User: An isoleucine on a target strand offers a binder both its backbone and its greasy side chain. It belongs to the Halobacterial output domain-containing protein from Halodesulfurarchaeum.

The target sequence is: MVSVGDMQMIEPDGPYAEMMTQLVDATEDELRLVFQYDSESVDISFLREDLLSEDMVPRVDELHSRSKIIETSPTEDTESNYGELEANISVYEDTFVLQFIGQEGDGMVAVADRDGGGLVRKVF

The starting 85-residue minibinder is: SRRERIRREFERYREERERYAREGRPGLAAVYGKAIRLYEELRADPEVTAREAVRRLRAQMARHGVKLNLRILYILQLLVEVAEL

The predicted pose of the binder on its target:
Amino acid sequence: MVSVGDMQMIEPDGPYAEMMTQLVDATEDELRLVFQYDSESVDISFLREDLLSEDMVPRVDELHSRSKIIETSPTEDTESNYGELEANISVYEDTFVLQFIGQEGDGMVAVADRDGGGLVRKVF
Amino acid sequence: SRRERIRREFERYREERERYAREGRPGLAAVYGKAIRLYEELRADPEVTAREAVRRLRAQMARHGVKLNLRILYILQLLVEVAEL
């Protein structure tokens, strides 16, 4: 369930609930968007209030499509050498996009600002 | 016009609400019904804010266990757009 307000994920549930809780705790004020997905659908768990007036439907749709593409991008040789891809991080000038990849074509995507003392900033 | 485009969208949502009710999906029908009512309230009363309308729709979604998918996100954003007109 997505909270409309400053910073709330009201009732995370499903296979990513613990991970979403930890992510929210780590990135509170910098988190823009969190959604869970499968091959067919999206379930938005968090959307920052200032984004409600933005044209977000195509942005989420694009992220969902990209997440599915990333999930299948490793070759069989790569997966044989390193194991299955479990996560991907895309770092942009002002934001980062974190994707956790499930085993059944499902997953979770989080988008956050880069400028705080957040998870990604400490590495990049 | 923007007002006319949004009006046409909510006319379509009335039809979808009836479809969900016939198909035995009363939770979705209730959410669409609430969205339609909020649209009418926002048009009629300048004191109703986008924030309050969104809060009320989200409460209805929670009551019926309805997930925030892309179709419902679009409806939420139309309500915000109406409040800004």

How do they meet?

Expert: The binder's loop residue Leu68 rests on that isoleucine, Ile44, and their backbones hydrogen-bond. Binder helix 4 lies along the target from Leu52 to Asp61, while helix 3 reaches Glu49. All structures and outcomes here are predictions, unsupported by any binding measurement.

User: What do R51K and Q77K do? Binder Arg51 forms a salt bridge with target Glu49, and Gln77 hydrogen-bonds to the target backbone at Leu52, Glu54 and Met56.

Expert: The pair is predicted to be tolerated, without gain, so the start remains the working design. Lys51 pairs with target Asp6, Lys77 lies against Ser53, Glu54 and Asp55, and binder Leu76 meets Leu52. These contacts may offset the lost hydrogen bonds.

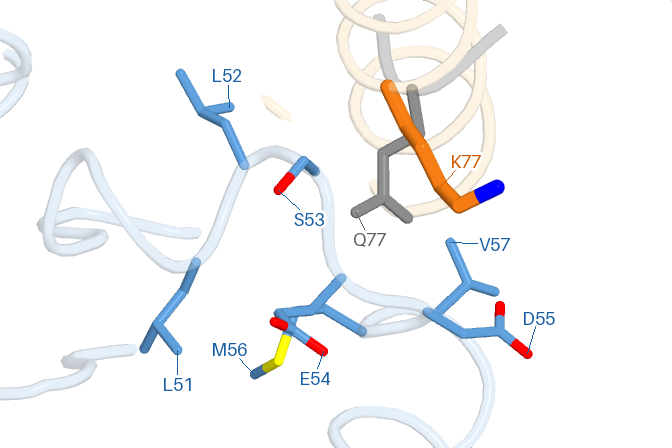
Q77K near target Leu52 to Met56, with the old side chain gray, the new one orange and target residues blue. Throughout, dashed lines are the polar contacts of just the one model drawn; the discussion ignores those that don't recur across predictions.

User: And Q77D with N69Y, where binder Asn69 only grazes target Val42?

Expert: Predicted affinity decreases sharply. No reliable bound arrangement emerges. Aspartate cannot donate glutamine's hydrogen bonds and brings negative charge to an acidic loop, though the tyrosine may also contribute.

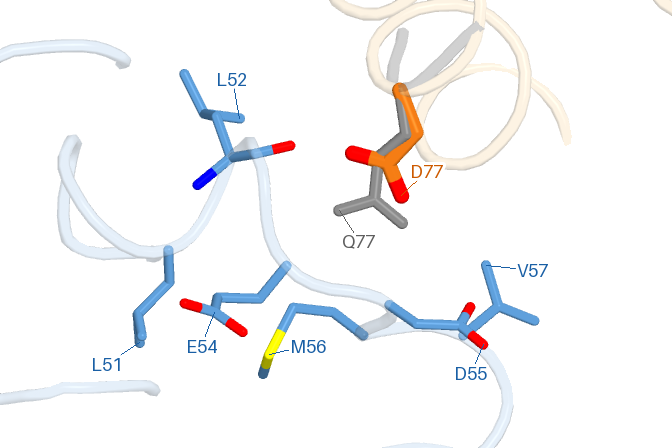
Q77D overlaid on the working design's pose, near target Glu54 and Asp55.

User: What about A62F and L68Q? Binder Ala62 has no lasting target contact, while Leu68 covers Ile44.

Expert: This mutant is much less likely to bind, by the model. Its placement is uncertain. Polar glutamine is plausibly a poor partner for isoleucine, but its effect cannot be separated from that of Phe62.

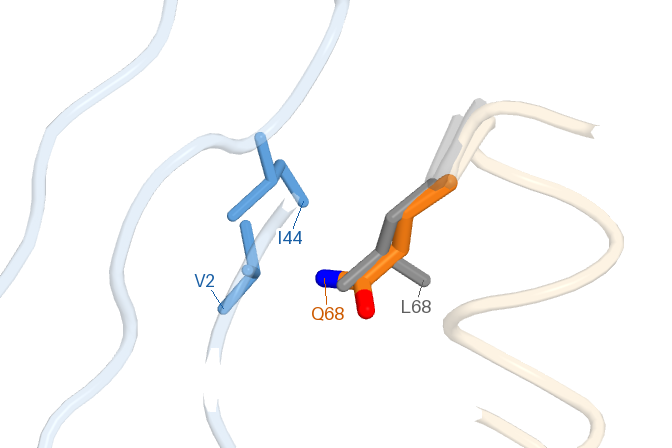
L68Q superimposed on the working design, beside target Val2 and Ile44.

User: Suppose K67N accompanies Q77A. Binder Lys67 leans on target Asp43, and Gln77 holds the target backbone.

Expert: Together they are predicted to be severely damaging. The model finds no convincing complex. Alanine's methyl group can neither reach far nor hydrogen-bond, and asparagine removes a positive charge beside Asp43; either could matter.

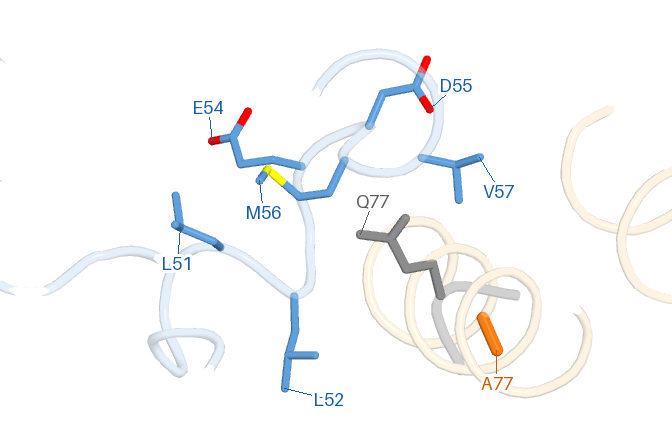
Q77A placed on the working design's pose, near target Leu52, Glu54 and Met56.

User: How do R51L and E84A fare? They replace the binder's salt bridge to Glu49 and a glancing contact with target Ser53.

Expert: Predicted affinity is about unchanged, and neither substitution is kept. Leu51 sits against target Met7 and Glu49, and binder Val80 gains Leu52. The salt bridge appears replaceable by packing.

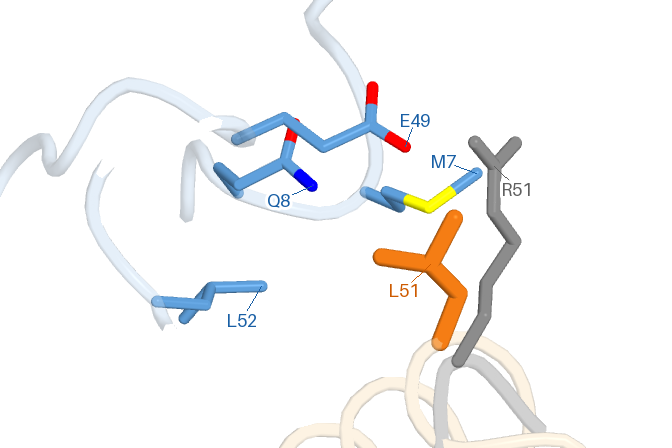
R51L beside target Met7 and Glu49.

User: What if A62R changes the binder's unengaged alanine, and L68F the leucine on target Ile44?

Expert: Predicted affinity increases, and this mutant becomes the working design. Phe68 preserves the Ile44 contacts, reaches target Met9 and adds a backbone hydrogen bond to Asp43. Binder Leu76 picks up Leu52, while Arg62 merely brushes target Glu11. The larger ring probably covers the hydrophobic surface better, although the gain belongs to the pair.

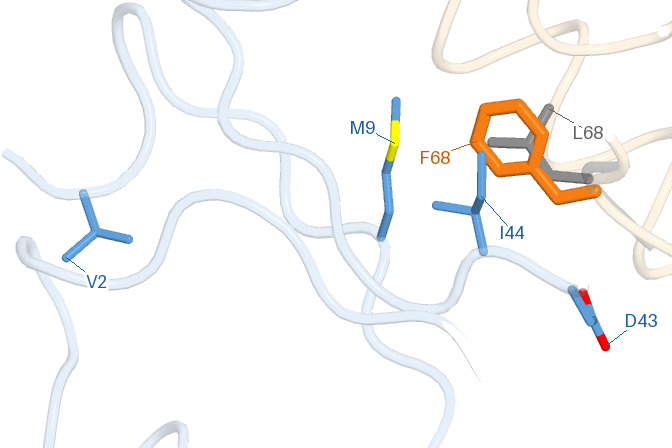
L68F among target Met9, Asp43 and Ile44.

User: From there, what about R58I and L70E? Binder Arg58 now has a salt bridge to target Glu11, and Leu70 touches Val42, Val60 and Asp61.

Expert: By the model, this mutant is less likely to bind. Ile58 trades the bridge for contact with target Met7. Glu70 keeps leucine's neighbours and adds Val57, but its charge sits near Asp61, suggesting repulsion. Further along helix 4, Leu76 and Val80 lose their packing, and Gln77 its bond to Met56.

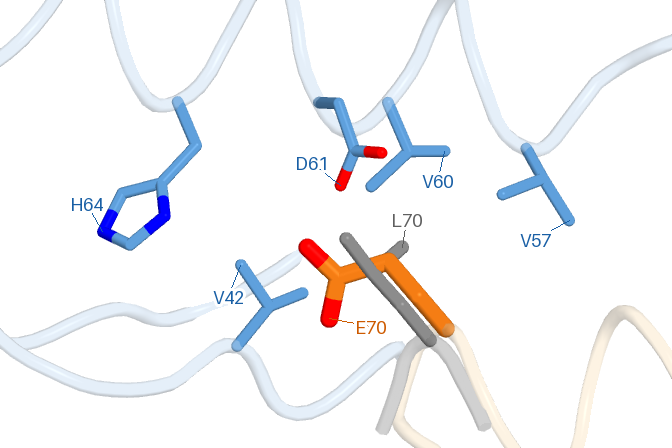
L70E near target Val42, Val57, Val60 and Asp61.

User: And R51Y with K67V? Here binder Arg51 rests on target Met7, while Lys67 touches Asp43 and hydrogen-bonds to Ser41.

Expert: There is a large decrease in predicted affinity. No dependable pose is found. Valine lacks lysine's reach and amino group, which may weaken the hold on the strand, and Tyr51 could also fit poorly.

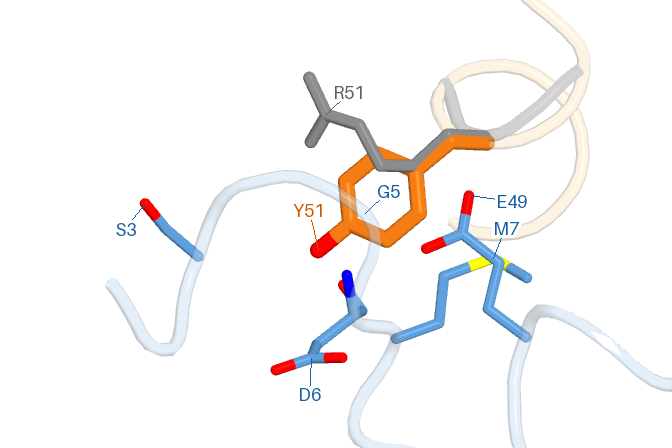
R51Y overlaid on the working design, near target Met7 and Glu49.

User: What follows from R58Y and L73V? Binder Arg58 pairs with Glu11, and Leu73 nestles among target Ile44, Met56 and Val57.

Expert: The combination is predicted to be highly damaging. The binder has no clear placement. Valine may be too short to span that hydrophobic cluster, while tyrosine gives up the charge pairing.

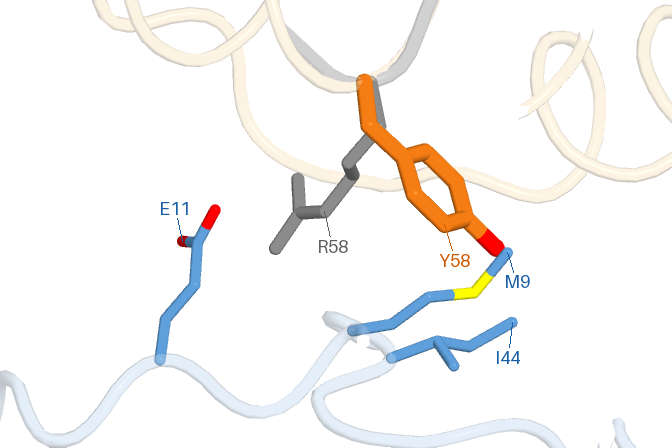
R58Y superimposed on the working design's pose, near target Met9, Glu11 and Ile44.

User: Consider Q77P and E84Y, at the binder's backbone-bonding glutamine and the glutamate that skims target Ser53.

Expert: Binding becomes far less likely, by the model. There is no trustworthy complex to inspect, but proline tends to disrupt helices and cannot supply glutamine's hydrogen bonds. The tyrosine's share is unknown.

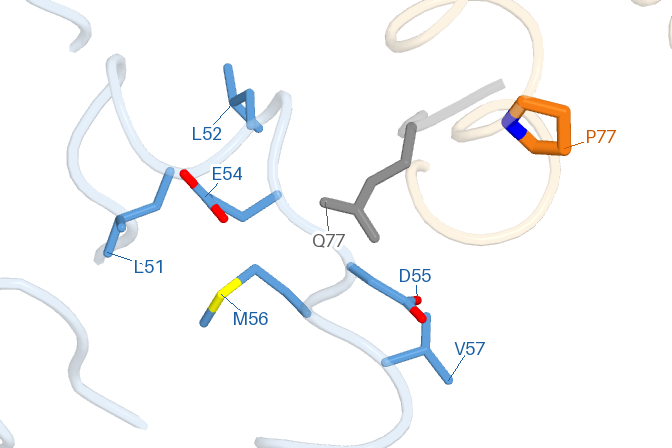
Q77P laid over the working design, beside target Leu52, Glu54 and Met56.

User: What about V54R with F68L? Binder Val54 touches target Met7 and Leu52, and Phe68 covers Met9 and Ile44.

Expert: Predicted affinity decreases steeply. The docking is unresolved. Since Leu68 supports an interface in the starting design, suspicion falls on the long, charged arginine among hydrophobic neighbours, though losing the ring may add to the cost.

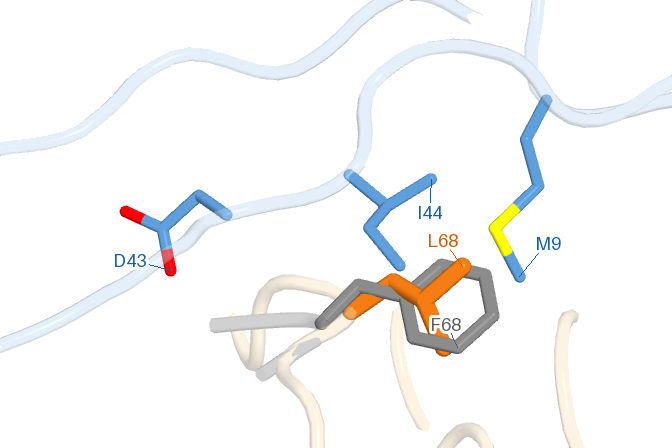
F68L beside target Met9, Asp43 and Ile44.

User: How about R51H and Q77H, replacing the binder's arginine on Met7 and its glutamine on the target backbone?

Expert: These substitutions are predicted to be advantageous, and both join the working design. His51 touches and hydrogen-bonds to target Glu49. His77 keeps the backbone bonds to Leu52 and Glu54, gives up Met56, and lies against Glu54 and Asp55. Binder Tyr74 gains Asp55, while Val80 leaves Ser53. Histidine may suit both sites by combining hydrogen bonding with a flat packing surface; neither change is tested alone.

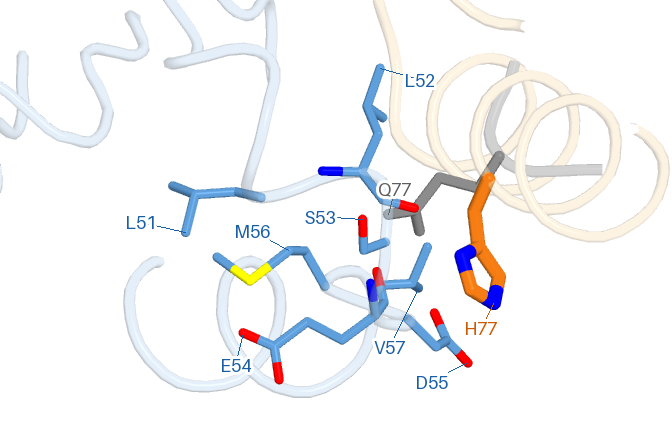
Q77H alongside target Leu52, Glu54 and Asp55.

User: What do H51Q and Y74F do? Binder His51 holds target Glu49, and Tyr74 lies on Asp55 and Val57.

Expert: The mutant is far less likely to bind, by the model. It adopts no reliable pose. Losing histidine's ring or tyrosine's hydroxyl may matter, but the contacts do not explain so large an effect from such mild changes.

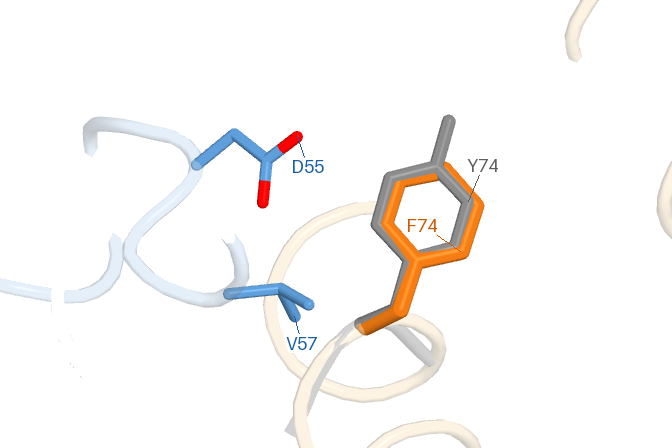
Y74F overlaid on the working design, near target Asp55 and Val57.

User: And F68V with Y74I, changing the binder's rings on target Ile44 and on Asp55 and Val57?

Expert: The pair is predicted to be very damaging. No credible complex forms in the model. These smaller, beta-branched side chains probably cannot cover the same surfaces.

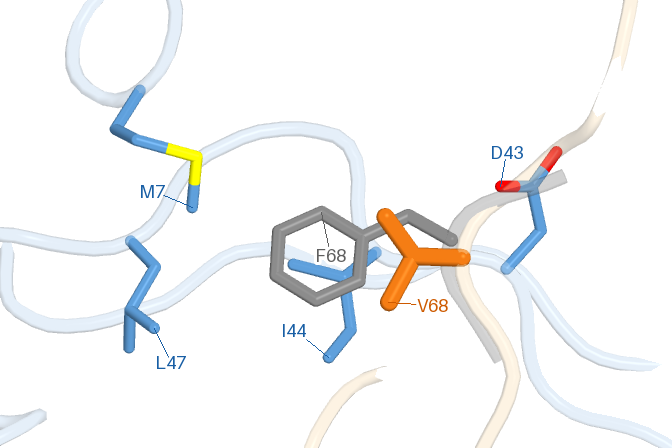
F68V placed on the working design's pose, near target Asp43, Ile44 and Leu47.

User: What of R55K and L76W? Binder Arg55 has no persistent target partner, and Leu76 touches target Leu52.

Expert: Predicted affinity decreases greatly. Lys55 remains unengaged, and Trp76 reaches target Met9 as well as Leu52. However, binder His77 loses its bond to Leu52 and Tyr74 leaves Asp55, suggesting that the bulky indole pushes helix 4 away from the loop.

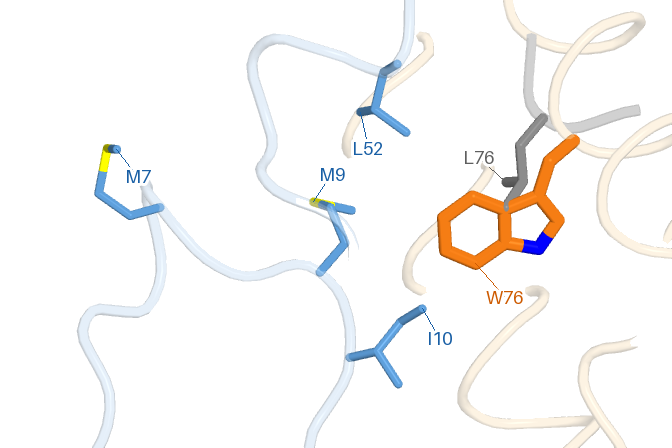
L76W near target Met9 and Leu52.

User: Suppose F68M comes with L76V, at the binder's contacts with Ile44 and Leu52.

Expert: By the model, binding is much less likely. Met68 retains the strand contacts, but Val76 scarcely reaches Leu52. The binder shifts, with its Val54 leaving Leu52 and its Val80 meeting Ser53. Alongside the tryptophan mutant, this hints that position 76 prefers leucine's size, though both mutants carry another change.

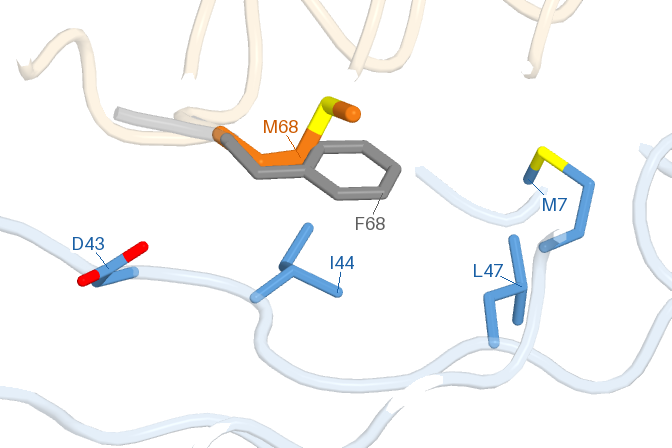
F68M beside target Asp43 and Ile44.

User: How do F68Q and L70A fare? Binder Phe68 sits on target Ile44, and Leu70 on Val60 and Asp61.

Expert: They are predicted to be strongly damaging. The model cannot place the binder with confidence, plausibly because both substitutions strip hydrophobic surface from neighbouring parts of the interface.

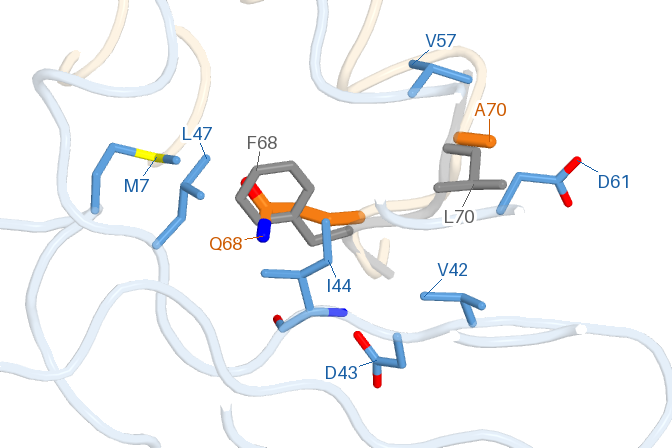
L70A and F68Q superimposed on the working design, near target Val42, Ile44 and Asp61.

User: What about H77D and E84K? Binder His77 engages target Leu52, Glu54 and Asp55, while Glu84 grazes Ser53.

Expert: A large decrease in predicted affinity follows. Asp77 loses the backbone bonds and sits near the like-charged Asp55, while binder Tyr74 and Leu76 leave Asp55 and Leu52. Lys84 still only skims Ser53, so repulsion and lost bonding at 77 seem the likelier cause.

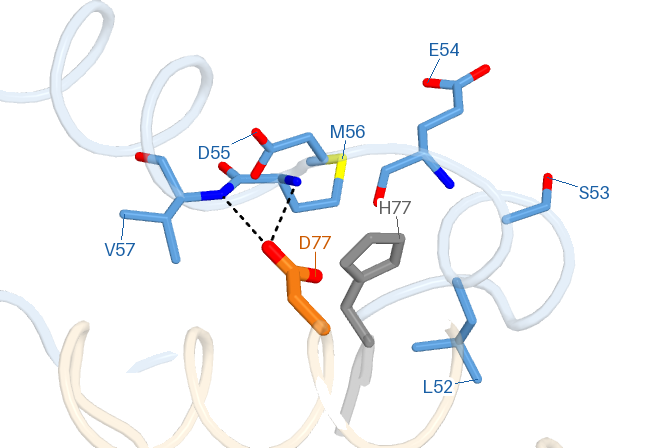
H77D near target Leu52, Glu54 and Asp55.

User: And R62L with V80L? Binder Arg62 has no stable target contact here, and Val80 touches Leu52.

Expert: This mutant is much less likely to bind, by the model. Leu62 brushes target Val2 and Glu11, and Leu80 stays on Leu52. Elsewhere, binder His51, Val54 and Tyr74 lose packing against Glu49, Leu52 and Asp55, respectively. Extra bulk at 80 may wedge the surfaces apart, or Arg62's charge may help near this acidic target.

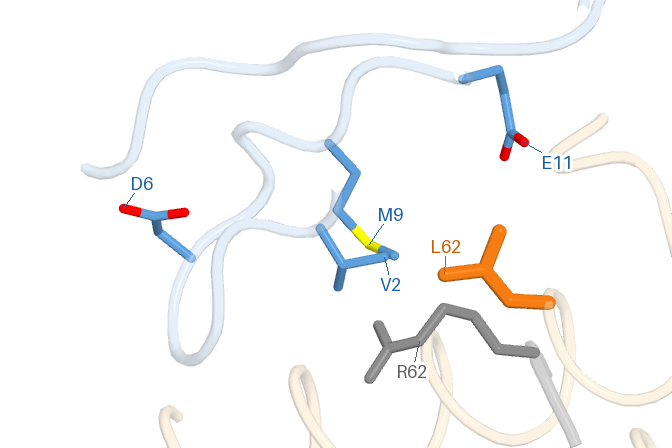
R62L near target Val2 and Glu11.

User: Which design comes out best overall?

Expert: The working design carrying R51H, A62R, L68F and Q77H. By the model, it is far more likely to bind than the start, and its interface is confidently predicted.

Its sequence is: SRRERIRREFERYREERERYAREGRPGLAAVYGKAIRLYEELRADPEVTAHEAVRRLRAQMRRHGVKFNLRILYILHLLVEVAEL

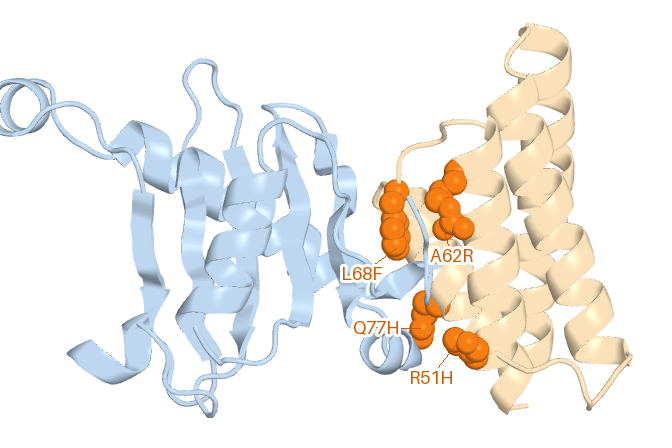
The final complex, with the target pale blue, the binder pale orange and side chains that differ from the start as orange spheres.

User: What does this target want from a binder?

Expert: The predictions favor a hydrophobic centre with hydrogen bonds at its edges. On the target strand, they favor phenylalanine at binder position 68, covering Ile44 and pairing with its backbone, with Lys67 beside Asp43. Binder leucines at 70 and 73 cover target Val60, Ile44, Met56 and Val57. Target Leu52 is best met by modest aliphatic side chains, the binder's Val54, Leu76 and Val80.

At the acidic edge, the predictions favor binder His51 against Glu49, Tyr74 over Asp55 and Val57, and a hydrogen-bond donor with some reach at 77. Histidine is there in the best design, and glutamine or lysine also appears workable.

They argue against acidic residues at 70 or 77, alanine or proline at 77, polar or small residues at 68, and resizing the side chains around target Leu52. Because the substitutions come in pairs, each single-position preference remains an inference.